The starting design is an antibody Fv modelled with its heavy-chain loops against the helices and a strand of a bacterial type II toxin-antitoxin system toxin of the RelE/ParE family.

Target sequence: MSFRLEIRDRASDEFIESYLWYEQQRNGLGEEFHDEVEEHFAFLRERPEGFAKWRGPYKKINLKRFPYIIVFRVVKDAVVVFSVFHTRRDPKRWGRRR

Starting design: VH: QVQLKESGPGLVAPSQSLSITCTVSGFSLLFNRVNWVRQPPGKGLEWLGMINNQGETTYNSALKSRLSISKDNSKSQVFLKMNSLHTDDTARYYCARRHKDYLLYWGQGTTLTVSS VL: DIQMTQSPASLSASVGETVTITCRASGNIDDNLAWYQQKQGKSPQLLVYYASNLADGVPSRFSGSGSGTQYSLKINSLQPEDFGSYYCQHHYNDRWTFGGGTKLEIK

In silico complex, binder last:
């Protein structure tokens, strides 16, 4: 069964910032980052229940090539993505604005 | 790379309705966080409304009764509808993609002329 | 709703001059202000965000400053490509407000 995917505004902003940063490092690297994120989204839509809780009601999945996690919840028939978070940031900063 | 392109009817009679489509390309993750902005000839920018990733909308208070913004995620499109057109609605219409608290990517705009 | 008053409405200057454009908010906007440049016949482009941060690729002759209700865009040593229109912008609670614009013309 395939779940719906919902991307919250914060996750969208975080993705764009990281994509742009990687493109500045090397042409096409941001596209590689995008492809890996999309692969993980496709997997989450098929099998979101197999992941351990990370913090409170939130679950996470680690990217393979990039130091990021995708923070999400399963809500009824949807996977709701709350963040695409860089793993070298202080975890206490997760959820802050600006 | 993120690109936006507006398409619309070009010329419309007064009292009729406008429908303009914003097609977003680049990333499926990033589409549909769109603001509509218009610019009458020789004048400044006027914000019309926005739609976020959840499909929630907010409108310019002065125009709210005539505006509707919607989207189709499967087509990566955002739609602006405006009813009861006046000649004062003649303008270039832009869609622009939000990043944080500013508009980072803009389409080229499409011109609407409201004239009999 | 916050209103943005931008001045001057138009400005004539020569290449090499320094100009300042101002934007006044009707209430405290806590540095949540952006500046855009619009060249003739083109779409607006971001110059400055959060009052003082230059967008990528913007020349250092541009600078933004201000706080509270009063903000400025300064252009040092004007170049031919700097002529056009400039807009300030504020965002709060999914409402977007532009200043009235400043047309910068060659003298």
């Amino acid at each position: 069964m395939s779940f719906r995917l919902e991307i919250r505004d914060r996750a969208s902003d975080e993705f764009i910032e990281s994509y742009l940063w990687y493109e500045q490092q090397r042409n096409g690297l941001g596209e590689e980052f995008h492809d890996e994120v999309e692969e993980h989204f496709a997997f989450l839509r098929e099998r979101p229940e197999g992941f351990a809780k990370w913090r409170g009601p939130y679950k996470k999945i680690n990217l393979k090539r990039f130091p990021y996690i995708i923070v999400f919840r399963v809500v009824k028939d949807a996977v709701v993505v709350f963040s695409v978070f860089h793993t070298r940031r202080d975890p206490k900063r997760w959820g802050r604005r600006r | 790379q993120v690109q936006l392109k507006e398409s619309g009817p070009g010329l419309v009679a007064p009292s009729q309705s406008l429908s303009i489509t914003c097609t977003v390309s680049g990333f499926s993750l990033l589409f549909n966080r769109v603001n509509w902005v218009r610019q009458p000839p020789g004048k400044g920018l006027e914000w019309l409304g926005m739609i976020n990733n959840q499909g929630e909308t907010t409108y310019n208070s002065a125009l709210k009764s005539r505006l509707s913004i919607s989207k189709d995620n499967s087509k990566s499109q955002v739609f602006l509808k405006m009813n009861s057109l006046h000649t004062d609605d003649t303008a270039r219409y832009y869609c622009a993609r939000r990043h944080k608290d500013y508009l980072l990517y803009w389409g080229q705009g499409t011109t609407l002329t409201v004239s009999s | 709703d916050i209103q943005m008053t931008q001045s001057p409405a138009s400005l004539s200057a020569s290449v090499g001059e320094t100009v300042t454009i101002t934007c006044r908010a009707s209430g405290n906007i806590d540095d949540n202000l952006a500046w855009y440049q619009q060249k003739q016949g083109k779409s607006p482009q971001l110059l400055v965000y959060y009052a003082s941060n230059l967008a990528d690729g913007v020349p250092s002759r541009f600078s933004g400053s201000g706080s509270g209700t009063q903000y400025s865009l300064k252009i040092n040593s004007l170049q031919p490509e700097d002529f056009g229109s400039y807009y300030c912008q504020h965002h709060y609670n999914d409402r977007w407000t532009f200043g009235g614009g400043t047309k910068l013309e060659i003298k």

Binding changes are judged from computed structures, with nothing measured in the lab. Numbering runs sequentially along each chain; binder residues are marked heavy or light, and all others are the target's.

In CDR-H1, heavy Phe27 and heavy Leu29 cover a largely hydrophobic patch around Phe15. CDR-H2 hydrogen-bonds to the backbone of Ile7, while CDR-H3 lies along Asp13, Ile16 and Glu17. Each trial is compared with the parent sequence, meaning the best design so far.

Heavy Arg33 rests on Asp9 and forms a salt bridge with Asp13. Is predicted binding gained or reduced with heavy p.Arg33Pro? Reduced. The variant cannot be placed with confidence. Proline removes the charge, but it also restricts the backbone, which may distort the loop.

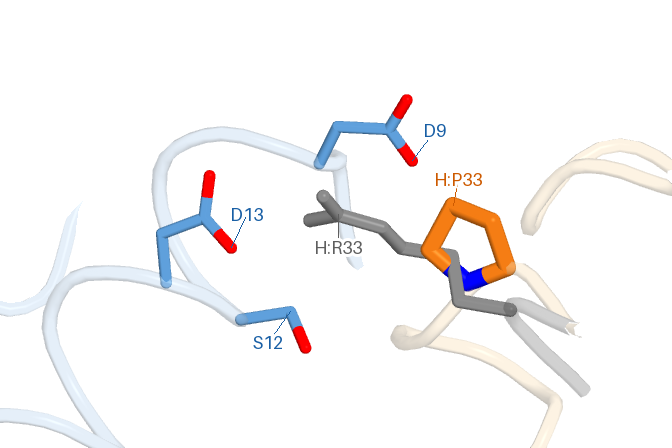
Heavy p.Arg33Pro near Asp9, Ser12 and Asp13, overlaid on the earlier pose, with the old side chain gray, the new one orange and target residues blue. Throughout, dashed lines are the polar contacts of just the one model drawn; the text follows the consensus of the predictions, so the two can differ.

Heavy Ser28 hydrogen-bonds to Glu38. What does heavy p.Ser28Val do to predicted affinity? It lowers it, and no reliable pose emerges. Valine trades a hydroxyl for a branched hydrocarbon, perhaps too bulky so close to the target's helix.

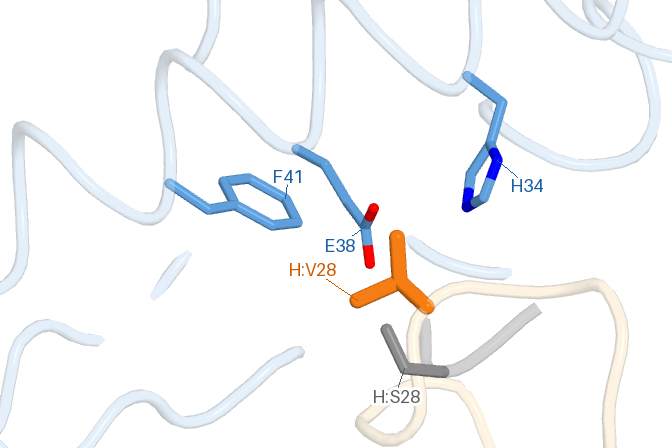
Heavy p.Ser28Val beside His34, Glu38 and Phe41.

Heavy His99 lies against Asp13, Ile16 and Glu17. Heavy Lys100 touches both acids, with a backbone hydrogen bond to Asp13 and a salt bridge to Glu17. What happens to predicted affinity when heavy p.His99Tyr/p.Lys100Glu is introduced? It falls, and the pose is uncertain. Glutamate would plausibly be repelled by this acidic surface, though the two mutations cannot be judged separately.

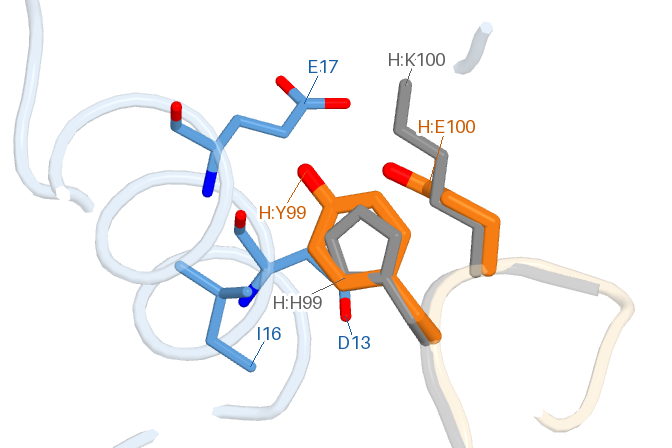
Heavy p.His99Tyr/p.Lys100Glu near Asp13, Ile16 and Glu17, overlaid on the earlier pose.

Light Asp56, in CDR-L2, hydrogen-bonds to Gln24. True or false: the light p.Asp56Arg variant and the parent sequence are predicted to bind about equally? False; the variant does worse. Without a dependable pose the cause is unclear, but a long, positive side chain may fit this spot poorly.

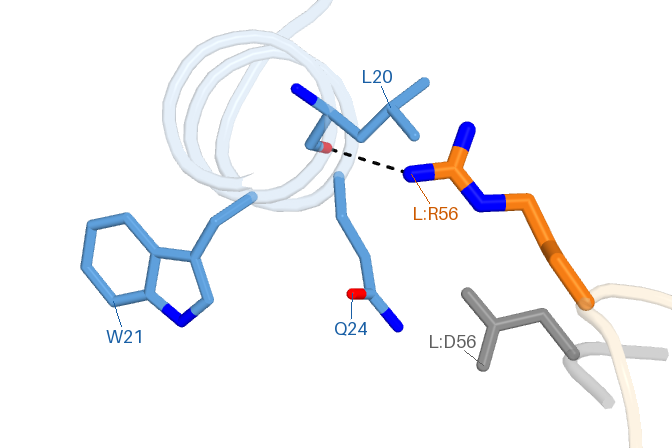
Light p.Asp56Arg beside Leu20, Trp21 and Gln24.

Heavy Leu104, in CDR-H3, only grazes Leu20. Is the binder improved by heavy p.Leu104Phe? It appears not; predicted binding worsens. No trustworthy arrangement is found, and the larger ring may disturb the loop's own packing.

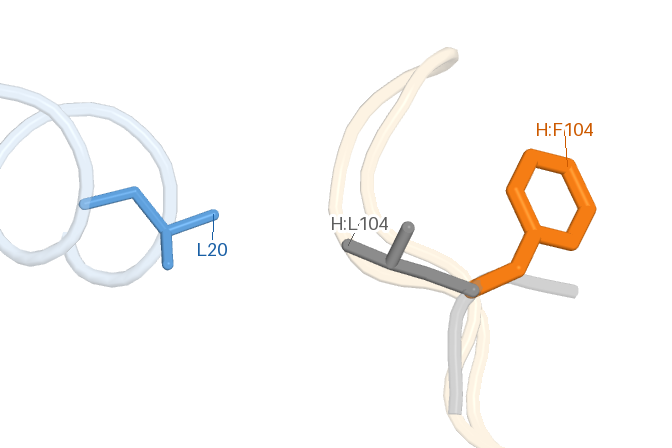
Heavy p.Leu104Phe near Leu20, overlaid on the earlier pose.

Heavy Ser28 bonds to Glu38, while heavy Asn53 hydrogen-bonds to the Ile7 backbone and, through its own backbone, to Asp9. Can you tell what heavy p.Ser28Leu/p.Asn53Gln does to predicted affinity? It lowers it, leaving the placement in doubt. Both mutations lengthen a side chain at a close polar contact, and either could be responsible.

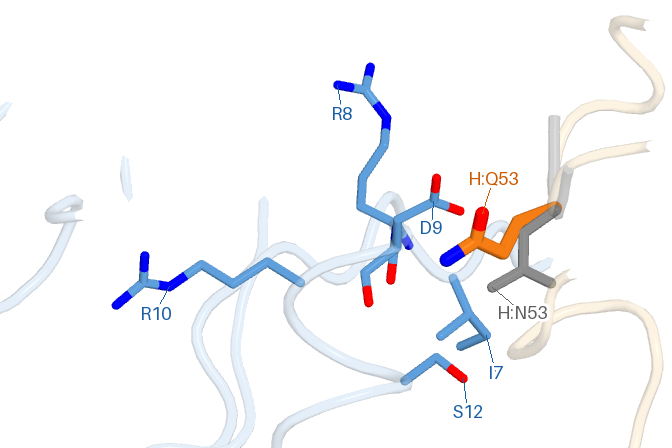
Heavy p.Asn53Gln near Ile7, Arg8, Asp9, Arg10 and Ser12, overlaid on the earlier pose.

Heavy Gln54 hydrogen-bonds to the Ile7 backbone and leans on Arg8. Is predicted binding gained or reduced with heavy p.Gln54His? Reduced, with no convincing pose. A rigid ring may be unable to meet the backbone at the angle an amide can.

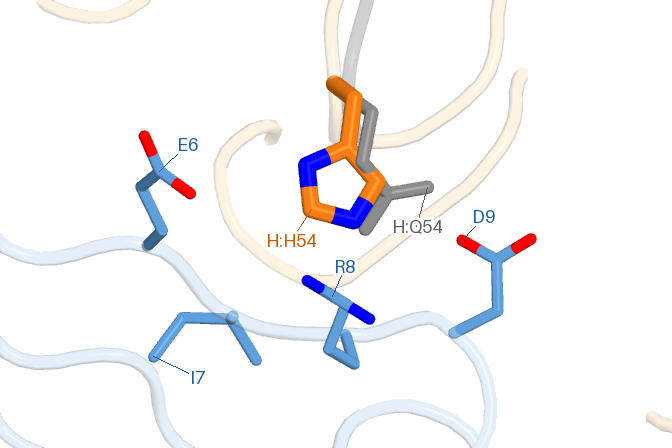
Heavy p.Gln54His near Glu6, Ile7, Arg8 and Asp9, overlaid on the earlier pose.

With heavy Gln54 still against Ile7 and Arg8, what does heavy p.Gln54Asn do to predicted affinity? It raises it, and this variant becomes the parent sequence. Heavy Asn54 keeps the bond to the Ile7 backbone and now rests on Glu6. Heavy Asn53 gains packing on Ile7, and heavy Arg98 forms a salt bridge with Asp9. The shorter amide probably lets the loop sit more snugly along the strand. The gain comes even though light Asp56 loses Gln24 and light Asp94 approaches the like-charged Asp9.

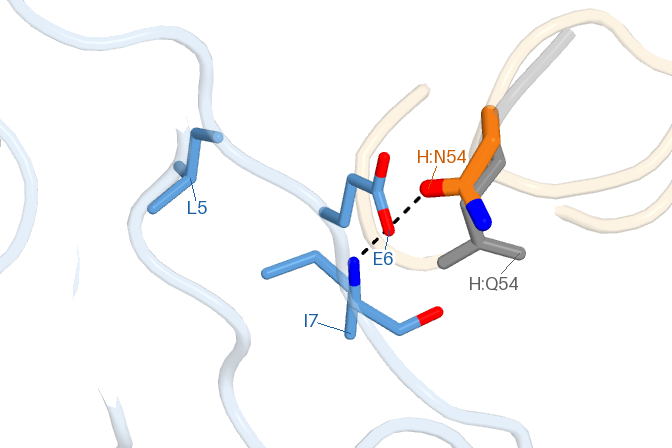
Heavy p.Gln54Asn near Leu5, Glu6 and Ile7, with the old binder overlaid on the new pose.

Heavy Ser28 now touches His34 and bonds to it through the backbone, besides bonding to Glu38. What happens to predicted affinity when heavy p.Ser28Phe is introduced? It falls sharply, and the complex cannot be modelled confidently. As with valine, crowding against the helix is a likely explanation.

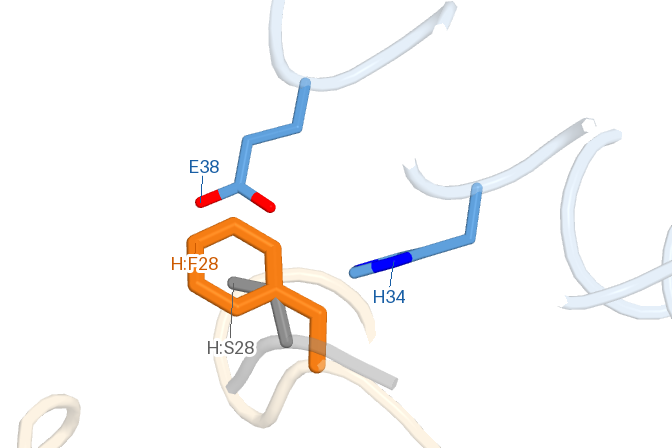
Heavy p.Ser28Phe beside His34 and Glu38.

Heavy His99 sits on Asp13, Ile16 and Glu17. True or false: the heavy p.His99Phe variant and the parent sequence are predicted to bind about equally? False; the variant does better and is carried forward. Heavy Phe99 touches the same residues, so the contacts alone do not explain the gain. A nonpolar ring may cover Ile16 and the hydrocarbon stems of the acids more favorably. The earlier loss with tyrosine could reflect its hydroxyl or the accompanying glutamate.

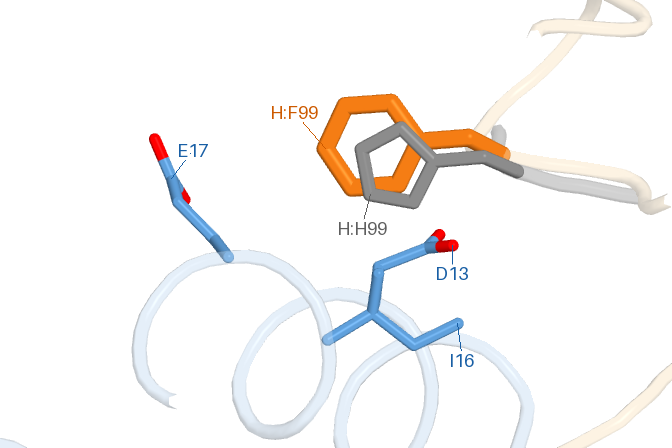
Heavy p.His99Phe against Asp13, Ile16 and Glu17.

Heavy Ser28 bonds to His34 and Glu38, while heavy Val34 has no lasting target contact. Is the binder improved by heavy p.Ser28Ile/p.Val34Ile? It appears not; predicted binding worsens greatly, and no firm pose is found. This fits a shortage of room at heavy position 28, although the second mutation may contribute.

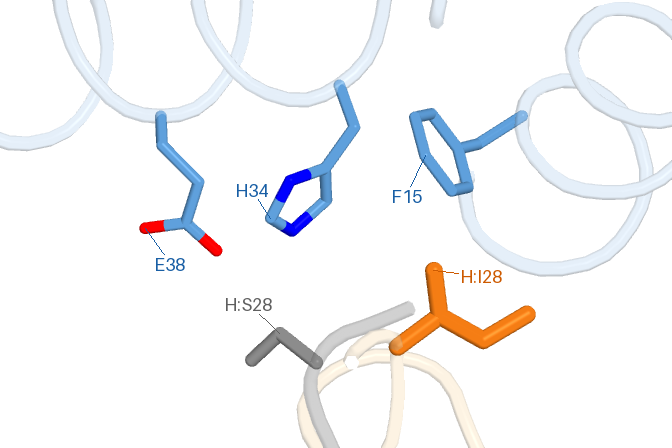
Heavy p.Ser28Ile near Phe15, His34 and Glu38.

Heavy Asn53 lies against Ile7. Can you tell what heavy p.Asn53Asp does to predicted affinity? It lowers it greatly. The binder shifts, and heavy Asp53 touches Arg8 and hydrogen-bonds with Asp9, placing two negative charges together. Heavy Gly26 and heavy Arg97 gain bonds to His34 and Ser12 respectively, but heavy Arg98 loses its salt bridge to Asp9 and heavy Lys100 lets go of Asp13. The repulsion and lost contacts seem to outweigh the new bonds.

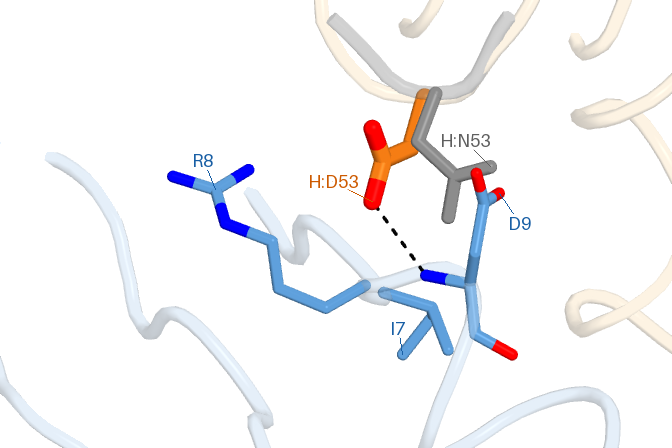
Heavy p.Asn53Asp near Ile7, Arg8 and Asp9, with the old binder overlaid on the new pose.

Heavy Phe27 covers Phe15, Ile16, Tyr19 and His34, while heavy Lys100 rests on Asp13 and bonds to it through the backbone. Is predicted binding gained or reduced with heavy p.Phe27Ile/p.Lys100Ala? Much reduced. Heavy Ile27 reaches only Phe15 and Tyr19, heavy Ala100 keeps just the backbone bond, and heavy Arg98 loses its salt bridge to Asp9. Both smaller side chains cover less surface, so the loss may be shared.

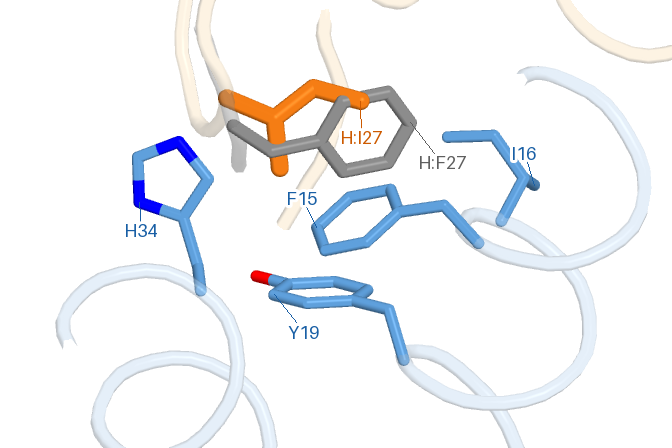
Heavy p.Phe27Ile beside Phe15, Ile16, Tyr19 and His34.

In the parent sequence, heavy Lys100 remains on Asp13. What does heavy p.Lys100Asn do to predicted affinity? It lowers it steeply, with no credible pose. Since this mutation stands alone, the lysine appears to matter in itself, probably for its reach and its positive charge beside an acidic helix.

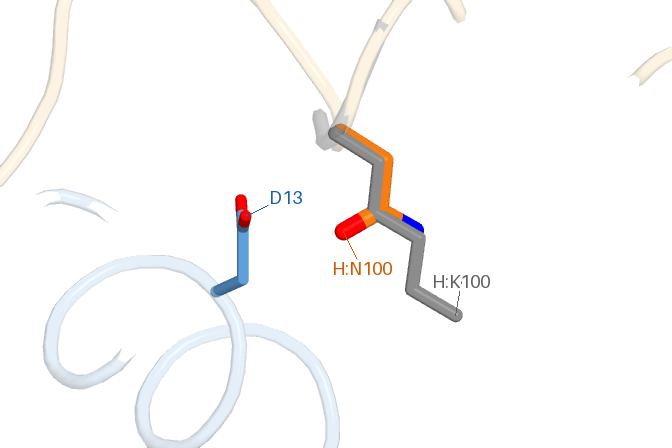
Heavy p.Lys100Asn near Asp13, overlaid on the earlier pose.

Heavy Ser28 bonds to His34 and Glu38, and light Tyr49, a framework residue, makes no consistent target contact. What happens to predicted affinity when heavy p.Ser28Gly/light p.Tyr49Asn is introduced? It rises, and both mutations enter the parent sequence. Heavy Gly28 keeps the backbone bond to His34 and gives up Glu38, while light Asn49 makes no steady contact either. Heavy Phe31 and heavy Arg33 settle onto Ser12, and heavy Phe27 leaves His34. Glycine may let the loop nestle closer, but an indirect effect of the light-chain mutation cannot be excluded.

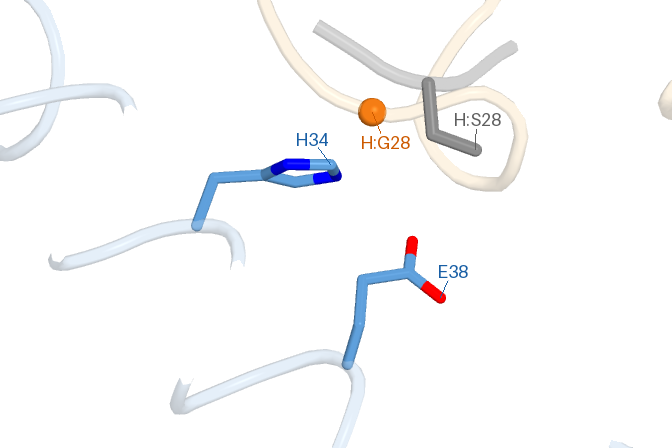
Heavy p.Ser28Gly beside His34 and Glu38.

Neither heavy Asn32 nor heavy Val34 touches the target steadily. True or false: the heavy p.Asn32Thr/p.Val34Asp variant and the parent sequence are predicted to bind about equally? True, so the parent sequence stays. Heavy Phe27 regains His34, but neither new side chain engages the target, which probably explains the tolerance.

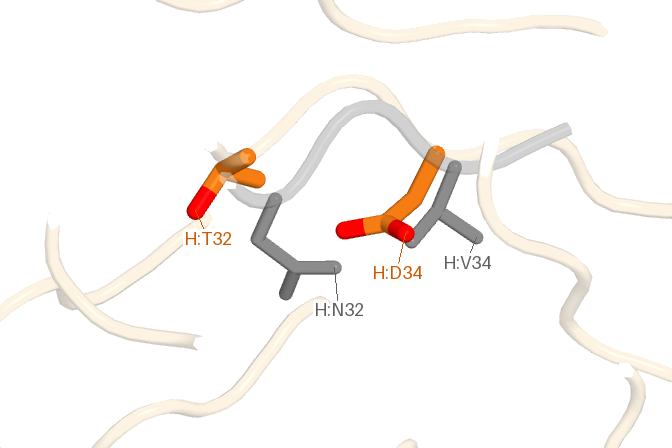
Heavy p.Asn32Thr/p.Val34Asp, with no target residue near enough to draw.

Heavy Gly28 bonds to His34 through its backbone. Is the binder improved by heavy p.Gly28Thr? It appears not; predicted binding is far worse. Heavy Thr28 hydrogen-bonds to Glu38 instead, and the pose moves. Heavy Phe27 comes off Ile16, and heavy Phe31 and heavy Arg33 come off Ser12. Restoring the Glu38 bond is not enough, which suggests that small size matters more here than a hydroxyl.

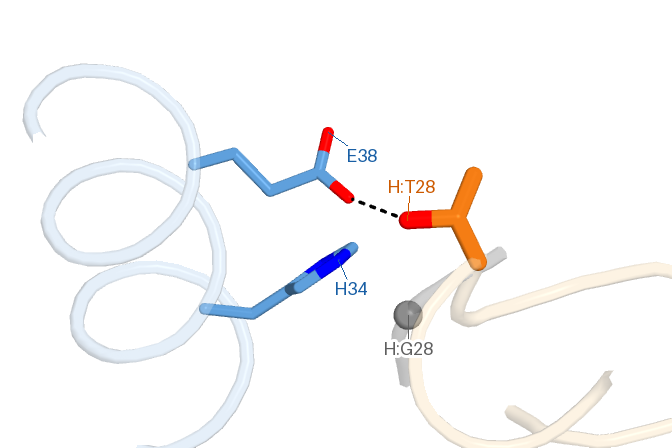
Heavy p.Gly28Thr beside His34 and Glu38.

Heavy Arg33 forms salt bridges with Asp9 and Asp13 and rests on Ser12, while heavy Asn32 has no stable contact. Can you tell what heavy p.Asn32Thr/p.Arg33Ser does to predicted affinity? It leaves it about unchanged, and the parent sequence is kept. Heavy Thr32 brushes Ser12 and Ile16, and heavy Ser33 makes no steady contact. Heavy Val2 gains Tyr19, and heavy Phe27 and heavy Phe31 gain His34. Meanwhile, heavy Phe31 loses Ile7 and Ser12, and heavy Asn53 stops packing on Ile7. The salt bridges seem dispensable in this setting, perhaps offset by the repacking, so proline's earlier cost may have come from its backbone restriction.

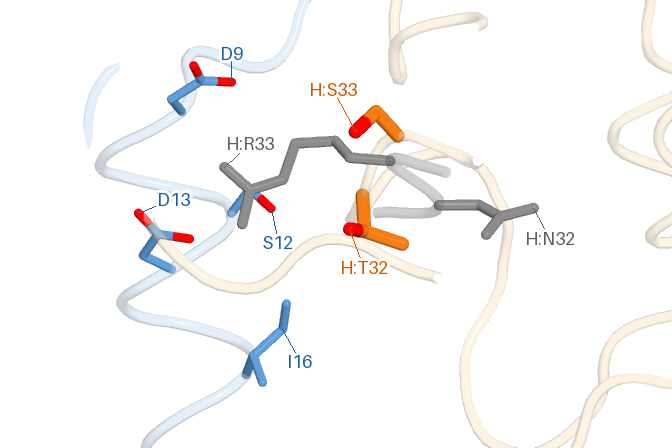
Heavy p.Asn32Thr/p.Arg33Ser near Asp9, Ser12, Asp13 and Ile16.

The best design overall carries heavy p.Ser28Gly/p.Gln54Asn/p.His99Phe and light p.Tyr49Asn. It is predicted to bind far better than the starting design, with a confidently modelled interface.

Final design: VH: QVQLKESGPGLVAPSQSLSITCTVSGFGLLFNRVNWVRQPPGKGLEWLGMINNNGETTYNSALKSRLSISKDNSKSQVFLKMNSLHTDDTARYYCARRFKDYLLYWGQGTTLTVSS VL: DIQMTQSPASLSASVGETVTITCRASGNIDDNLAWYQQKQGKSPQLLVNYASNLADGVPSRFSGSGSGTQYSLKINSLQPEDFGSYYCQHHYNDRWTFGGGTKLEIK

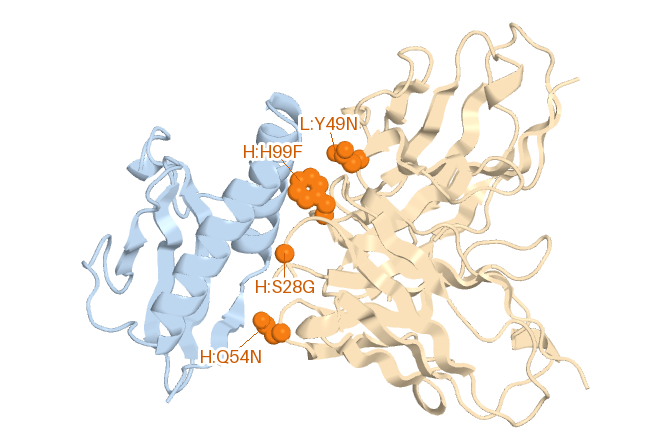
The whole final complex, with the target pale blue, the binder pale orange and side chains that differ from the start as orange spheres.

Against this target, the predictions favor broad hydrophobic cover from CDR-H1. Heavy Phe27 lies on Phe15, Ile16 and Tyr19, heavy Leu30 on Leu5, Ile7 and Phe41, and heavy Phe31 on Ile7, Ser12, Phe15, Val37 and Phe41, though the last two binder positions are untested. Heavy position 28 does best very small, with its backbone bonded to His34.

Along the strand, the predictions favor short, neutral amides, with heavy Asn53 and heavy Asn54 both bonding to the Ile7 backbone. On the acidic helix, they favor a nonpolar ring at heavy position 99 over Ile16, lysine at heavy position 100 on Asp13, and poses that keep heavy Arg98 paired with Asp9. Heavy Arg33 also pairs with these acids but appears replaceable.

The predictions disfavor anything larger than serine at heavy position 28, proline at heavy 33, an acid at heavy 53, histidine at heavy 54 and loss of the lysine at heavy 100. At the margins, they also count against phenylalanine at heavy 104 and arginine at light 56.